# Reading a minibinder interface, one mutant at a time

The target is a DUF4180 domain-containing protein from Anaerofustis: MKIYNINKNNKDISVIESEDILINDVNSGLDFAMEVSNMTGINNIIVNKEAVDDVLFDLKNKILGELLQKYINYNIKFAVIGDFSKFKSKALNDFIYEINNGRDFFFVEDIDTAVEKMTSNL

The starting design is a 70-residue minibinder: QTEEEIYAAFMLLFIEYAQEMRELNEELERYRSQGGGNREAIREVEEKKREVEREFSERLRALYEALASL

Folding the sequences together gives this model.
């Protein structure tokens, strides 16, 4: 697991890169964000998709929705960078498209896009 | 078809929740940036956040139950 910080437009972001799964349920996802926040003092978090179990991207598993609620509660902004094109569900793809137009959660292909969206002053 | 309707309801629920919580968090930040003397106002915003969270949790659970019944 590698952690480094970025500062852009007076916003700090913690970037986590892991070859191992760090998030596979609501509790591990919350523990992950709280640990990053405790270590860095930063609530704007980017992680690579390989660290996030694919189980989260099937809403029937009751994980992603509850996790994002908790992230909103703790004022955490969260981005996952990686290849989301393998998901063929129209419903999931529509969900990702709409949430990416918000201000809190971003599922995007590259770090530059994630940083840009997270450092928006809106 | 029905799955698509439930996912659309998830999207609407999250958009509504994120917007409402953002407004409350901005209000909270304004009170906290004014220095001391805003404890009661801060408490009222925090209580409203808990109410909004509770309502969201109930609606989220209902959507999960609807999805599981497919």
């Amino acid at each position: 697991m590698k952690i480094y910080n970025i500062n852009k437009n007076n916003k700090d972001i913690s970037v986590i890169e892991s070859e191992d799964i760090l998030i596979n349920d609501v509790n591990s996802g919350l523990d992950f964000a709280m640990e990053v926040s405790n270590m860095t003092g930063i609530n704007n978090i980017i992680v690579n998709k390989e660290a996030v179990d694919d189980v989260l991207f099937d809403l029937k598993n009751k994980i992603l929705g509850e996790l994002l609620q908790k992230y909103i509660n703790y004022n955490i902004k969260f981005a996952v960078i990686g290849d989301f094109s393998k998901f063929k569900s129209k419903a999931l793809n529509d969900f990702i498209y709409e949430i990416n137009n918000g201000r809190d959660f971003f599922f995007v292909e590259d770090i530059d896009t994630a940083v840009e969206k997270m450092t928006s002053n809106l | 078809q029905t799955e698509e309707e439930i996912y659309a309801a998830f999207m609407l629920l999250f958009i509504e929740y994120a917007q409402e919580m953002r407004e409350l968090n901005e209000e909270l930040e304004r009170y906290r940036s004014q220095g001391g003397g805003n404890r009661e106002a801060i408490r009222e915003v925090e209580e409203k956040k808990r109410e909004v969270e509770r309502e969201f949790s109930e609606r989220l659970r209902a959507l999960y139950e609807a999805l599981a019944s497919l």

The site is largely helical. Its hydrophobic residues include Leu59, Leu68, Ile72 and Phe95, accompanied by polar Gln69 and Asn73 and charged Lys60, Lys62, Arg103 and Asp104. The binder meets it with two helices. All structures and outcomes here are computed, not measured.

## 1. R22W

Binder Arg22, in helix 1, lies against target Arg103 despite their like charges and forms a salt bridge with Asp104. If it becomes tryptophan, which way does predicted binding move?

Sharply downward. The mutant has no reliable pose to inspect, but a bulky ring may suit this charged patch poorly. Arg22 stays.

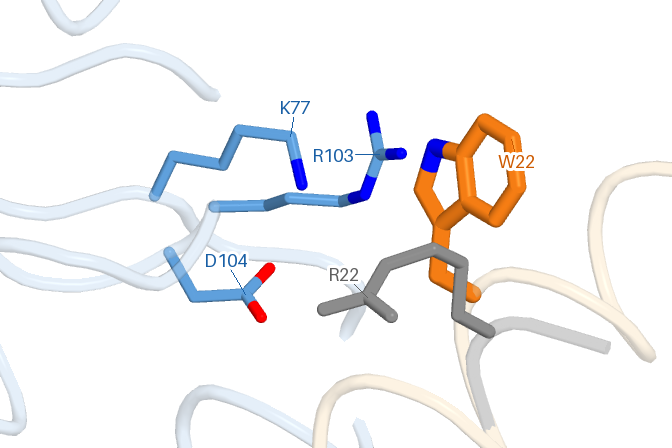
R22W near target Lys77, Arg103 and Asp104, with the old side chain gray, the new one orange and target residues blue. Here and below, any dashes link polar atoms that lie close in one sampled model; some don't hold up in repeat predictions, and the text doesn't count them.

## 2. E26L

Binder Glu26, further along helix 1, makes no lasting contact with the target. What happens to affinity when leucine replaces it?

Predicted affinity holds about steady. Leucine finds no partner either, which probably explains the indifference, and it is not adopted.

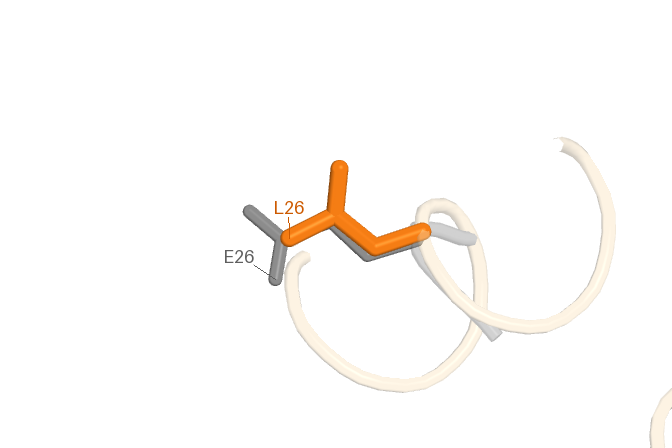
E26L, with the old binder laid onto the new pose and no target residue near enough to draw.

## 3. E3Q

Binder Glu3, early in helix 1, forms a salt bridge with target Lys60. Does glutamine here strengthen binding?

No, modelled binding weakens, and no dependable pose emerges. Glutamine has similar length but no charge, so the attraction to Lys60 may matter. Glu3 remains.

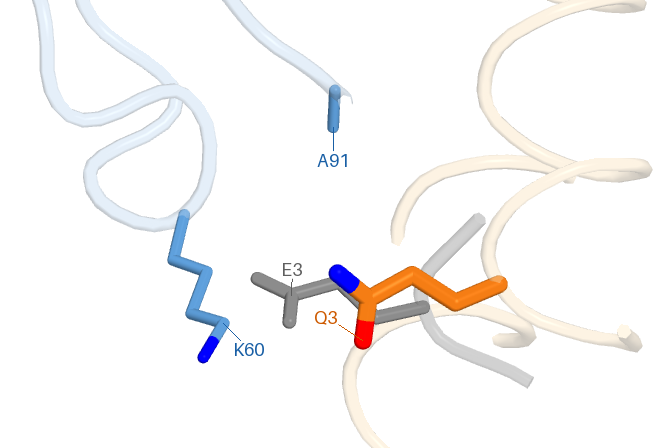
E3Q with target Lys60 and Ala91.

## 4. Y17N and S57D

Binder Tyr17, in helix 1, rests on target Gln69 and Ile72 and hydrogen-bonds to Asn73. Binder Ser57, in helix 2, hydrogen-bonds to Gln69. Is replacing them with asparagine and aspartate positive, negative or null for affinity?

Negative, by prediction, with the binder's placement uncertain. Losing the ring's packing is a plausible cause, but the two effects cannot be separated. Both replacements are dropped.

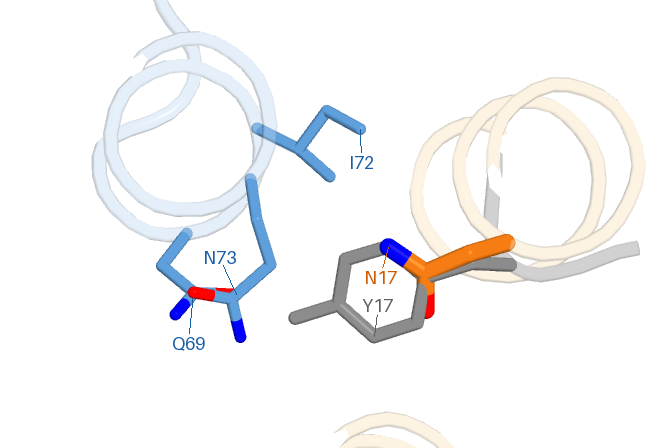
Y17N with target Gln69, Ile72 and Asn73.

## 5. E53N

Binder Glu53, in helix 2, leans on target Asn73 and hydrogen-bonds to it. Suppose it becomes asparagine: where does predicted binding go?

Far upward. Asn53 hydrogen-bonds to both target Gln69 and Asn73, with a backbone hydrogen bond to Gln69 as well. A short amide that can donate and accept seems well matched to these two amides. Although binder Arg22 loses its salt bridge to target Asp104, this becomes the best design so far.

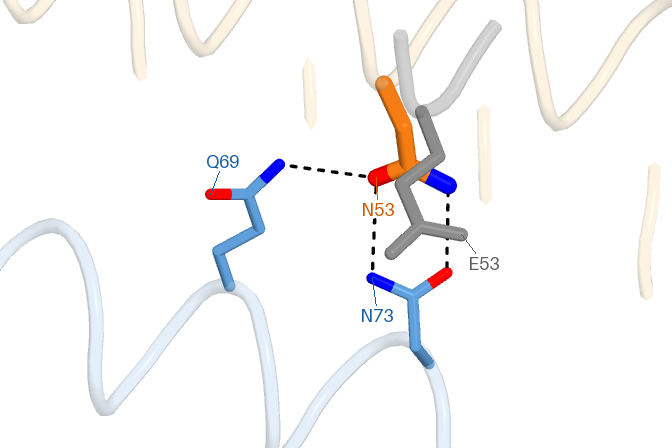
E53N with target Gln69 and Asn73.

## 6. E3D

Binder Glu3 still pairs with target Lys60. How does affinity respond to aspartate, which carries the same charge on a shorter side chain?

Computed affinity falls. The salt bridge survives, but the binder sits differently, suggesting that reach matters as well as charge. Glu3 is retained.

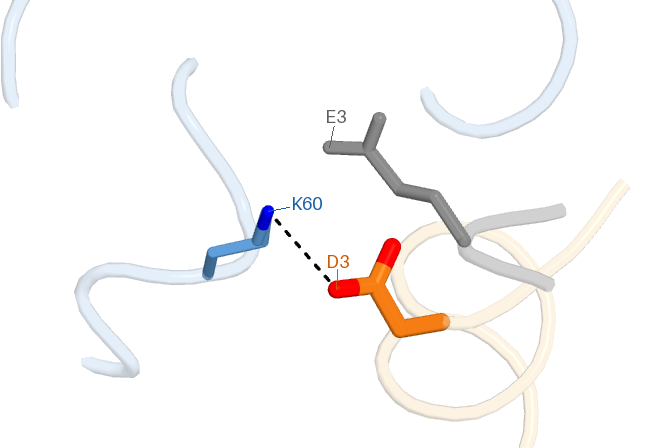
E3D with target Lys60.

## 7. Y7V

Binder Tyr7, in helix 1, nestles against target Leu59 and Ala91. Does valine make binding stronger?

No, predicted binding is much weaker. Val7 reaches only Ala91. Binder Glu3 loses its salt bridge to target Lys60, while binder Arg22 regains its own with Asp104. Valine may be too small here, and its branching close to the backbone suits helices poorly. Tyr7 stays.

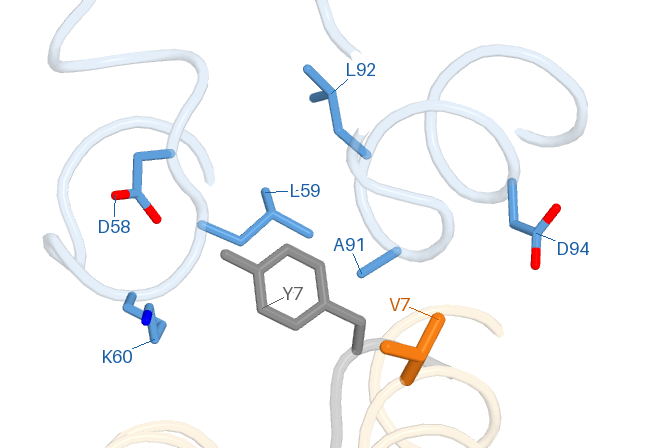
Y7V among target residues including Leu59, Lys60, Ala91 and Leu92.

## 8. S57L

Binder Ser57 hydrogen-bonds to target Gln69. Would you rate leucine here as positive, negative or null?

Most likely null, according to the prediction. The pose shifts and Leu57 has no persistent contact, so the serine's hydrogen bond appears dispensable. The best design so far keeps Ser57.

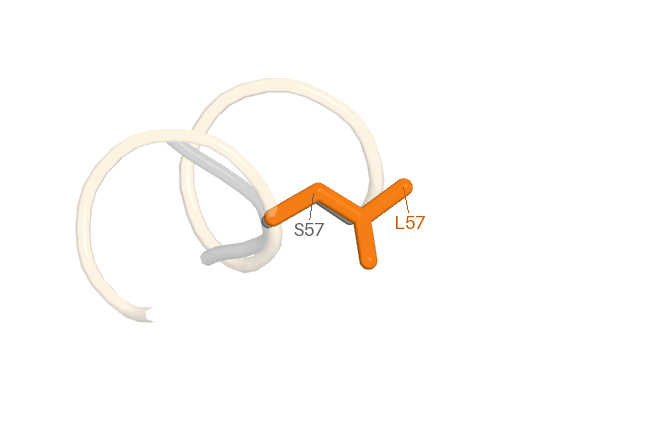
S57L, with the old binder superposed on the new pose and no target residue within drawing range.

## 9. N53T

Binder Asn53 hydrogen-bonds to target Gln69 and Asn73. If threonine takes over, in which direction is binding expected to move?

Steeply downward. Thr53 makes no stable contact, and binder Tyr17 loses its hydrogen bond to Asn73. Polarity alone seems insufficient: threonine probably lacks the amide's reach and geometry. Asn53 stays.

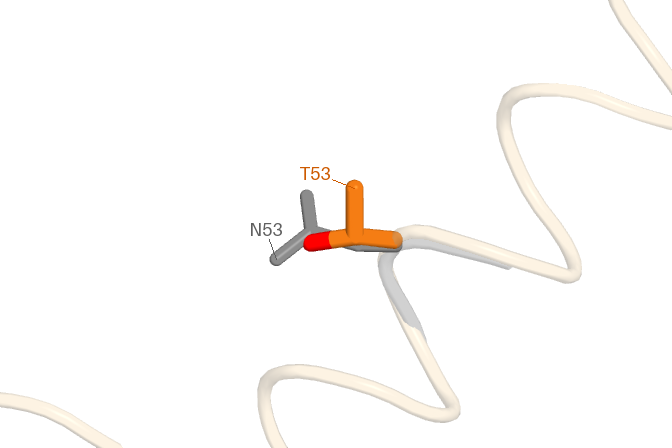
N53T, with the old binder laid onto the new pose and no target residue close enough to show.

## 10. F56Q

Binder Phe56, in helix 2, lies against target Gln69. What happens to affinity with glutamine in its place?

It is predicted to fall, although Gln56 both touches and hydrogen-bonds to Gln69. Binder Phe14, Arg22 and Asn25 gain contacts, while Ser57 loses its bond to target Gln69 and binder Leu67 leaves target Lys60. The gains perhaps fail to repay the loss of a broad, rigid ring. Phe56 is kept.

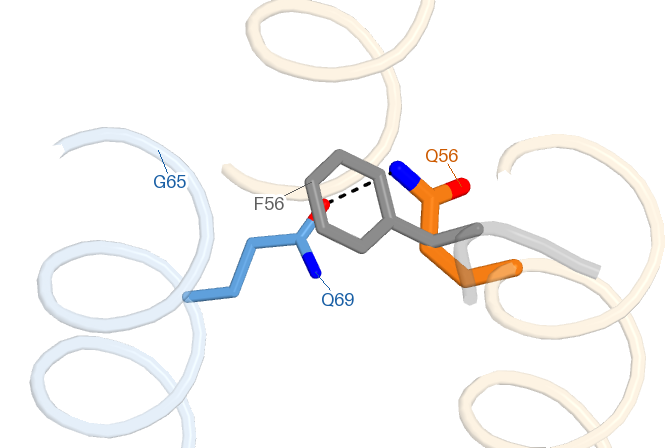
F56Q with target Gly65 and Gln69.

## 11. A18K

Binder Ala18, in helix 1, only grazes target Ile72 and Asp104. Does lysine strengthen binding?

No, computed binding gets weaker. Lys18 presses against Ile72 and forms a salt bridge with Asp104. Further away, binder Glu4 meets target Ala91, but binder Glu3 loses its bridge to target Lys60. Accommodating the long side chain may disturb the helix's fit. Ala18 remains.

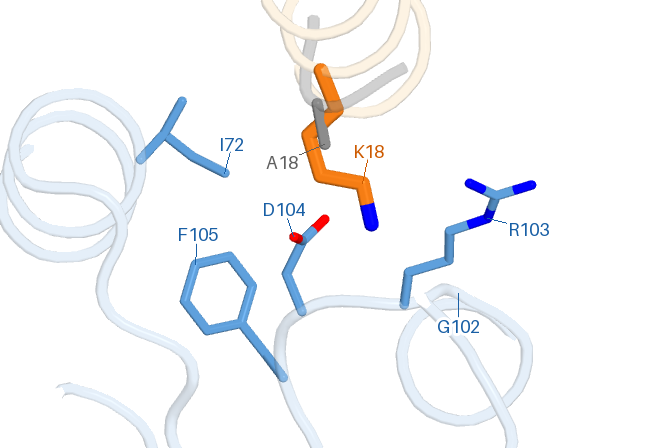
A18K among target residues including Ile72, Arg103 and Asp104.

## 12. E3Q and F56R

Binder Glu3 pairs with target Lys60, and binder Phe56 rests on target Gln69. Are glutamine at 3 and arginine at 56 together positive, negative or null?

Strongly negative, by prediction, and no trustworthy pose results. E3Q was unfavorable alone in the starting design, and removing the ring may add to the cost, though arginine's share is unknown. Neither is kept.

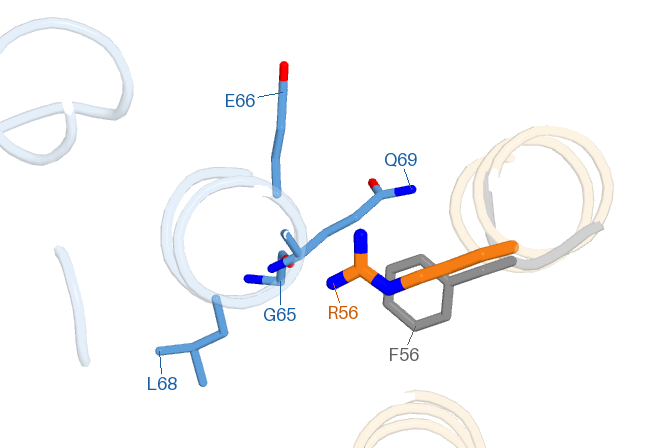
F56R laid onto the earlier design's pose, with target Gly65, Glu66, Leu68 and Gln69.

## 13. E26R

In the best design so far, binder Glu26 just brushes target Arg103. Were it arginine, which way would predicted binding move?

Downward. Arg26 hydrogen-bonds to target Asn75, and binder Arg22 recovers its bridge to target Asp104. These gains do not explain the decline, though added positive charge near Arg103 might. Glu26 stays.

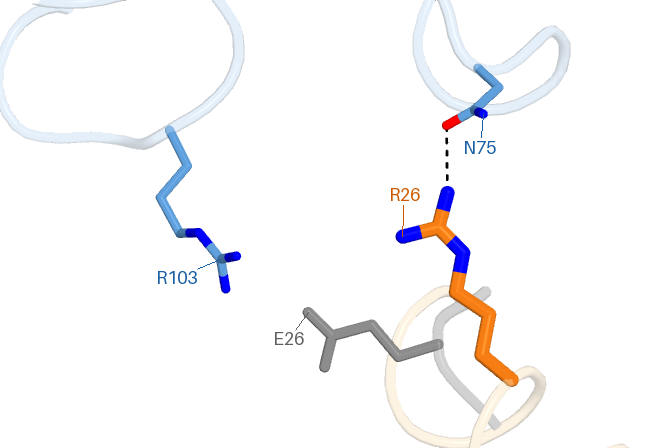
E26R with target Asn75 and Arg103.

## 14. Y7L and I42A

Binder Tyr7 contacts target Leu59 and Ala91, while binder Ile42, in helix 2, has no regular target partner. What happens to affinity when they become leucine and alanine?

Modelled affinity stays about level. Leu7 touches only Ala91, but binder Glu3, Arg22 and Asn25 gain contacts with target Lys60, Asp104 and the Ile72 backbone, respectively. Leucine, larger than valine and better suited to a helix, may be the easier substitute, although I42A clouds the comparison. Neither is carried forward.

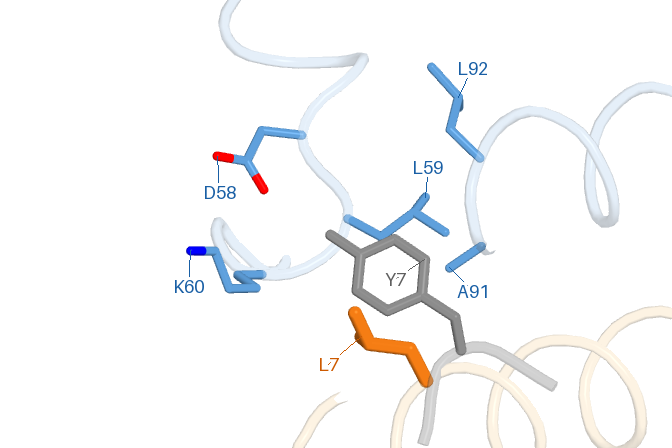
Y7L among target residues including Leu59, Ala91 and Leu92.

## 15. Y17F

Binder Tyr17 sets its ring against target Gln69 and Ile72 and hydrogen-bonds to Asn73. Does phenylalanine, which lacks the hydroxyl, strengthen binding?

Yes, predicted binding improves. Phe17 keeps both packing contacts, and binder Arg22 again bridges to target Asp104. The ring seems to be the useful part; with binder Asn53 already engaging Asn73, the hydroxyl may not repay the cost of leaving water. Y17F joins E53N.

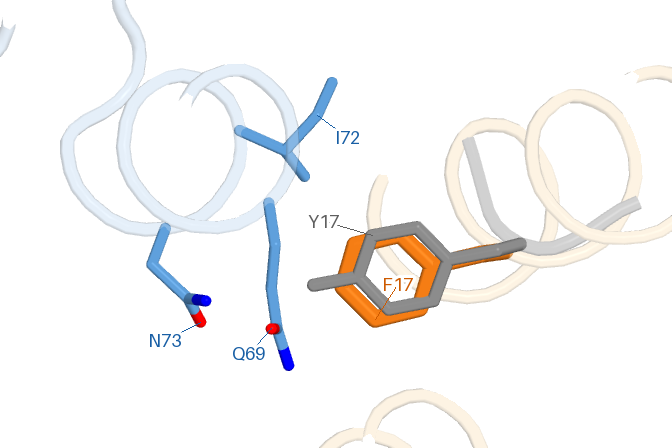
Y17F with target Gln69, Ile72 and Asn73.

## 16. N25R and A68E

Binder Asn25, in helix 1, and Ala68, near the end of helix 2, lack consistent target contacts. Is changing them to arginine and glutamate positive, negative or null?

Positive, the prediction says. Arg25 lies against target Asn75, while Glu68 touches target Lys62 and forms a salt bridge with it. The longer side chains probably extend the interface, but neither can be credited alone. Both are kept.

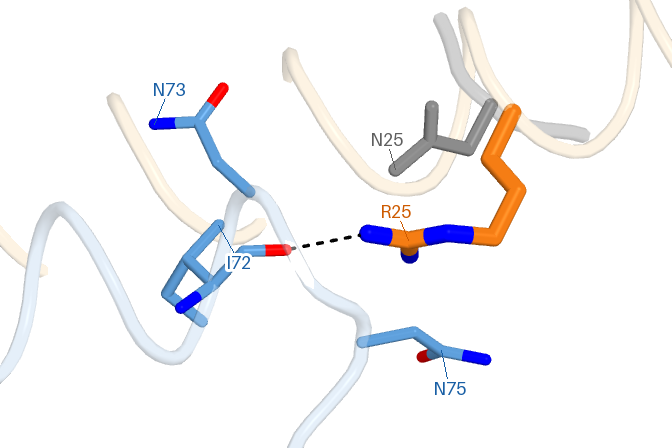
N25R with target Ile72, Asn73 and Asn75.

## What this target wants

The overall best design carries Y17F, N25R, E53N and A68E and is predicted to bind far better than the start: QTEEEIYAAFMLLFIEFAQEMRELREELERYRSQGGGNREAIREVEEKKREVNREFSERLRALYEALESL

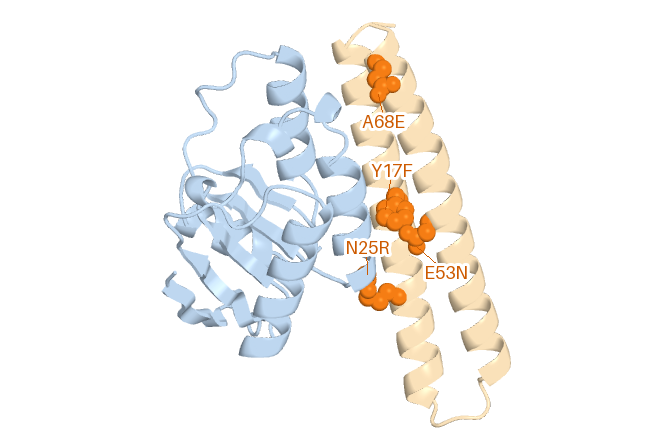
The final complex, with the target pale blue, the binder pale orange and side chains that differ from the start as orange spheres.

In this confidently modelled interface, binder Tyr7, Phe10, Met11, Phe14 and Met21 cover a hydrophobic surface that includes target Leu59, Ile72 and Phe95. Binder Leu60, Tyr64 and Leu67 add packing from helix 2. Of these, only position 7 is varied, and the predictions favor a large side chain there.

Around target Gln69 and Asn73, they favor asparagine at binder position 53, the clearest single gain, with phenylalanine at 17 and 56. Elsewhere on the binder they favor glutamate at 3 to reach target Lys60, a small residue at 18, arginine over tryptophan at 22, and Arg25 together with Glu68.

They disfavor valine at binder position 7, threonine at 53, positive charge at 18 or 26, and trading the ring at 56 for a polar side chain. A new hydrogen bond or salt bridge does not by itself promise better predicted binding, so weigh it against what the rest of the interface gives up.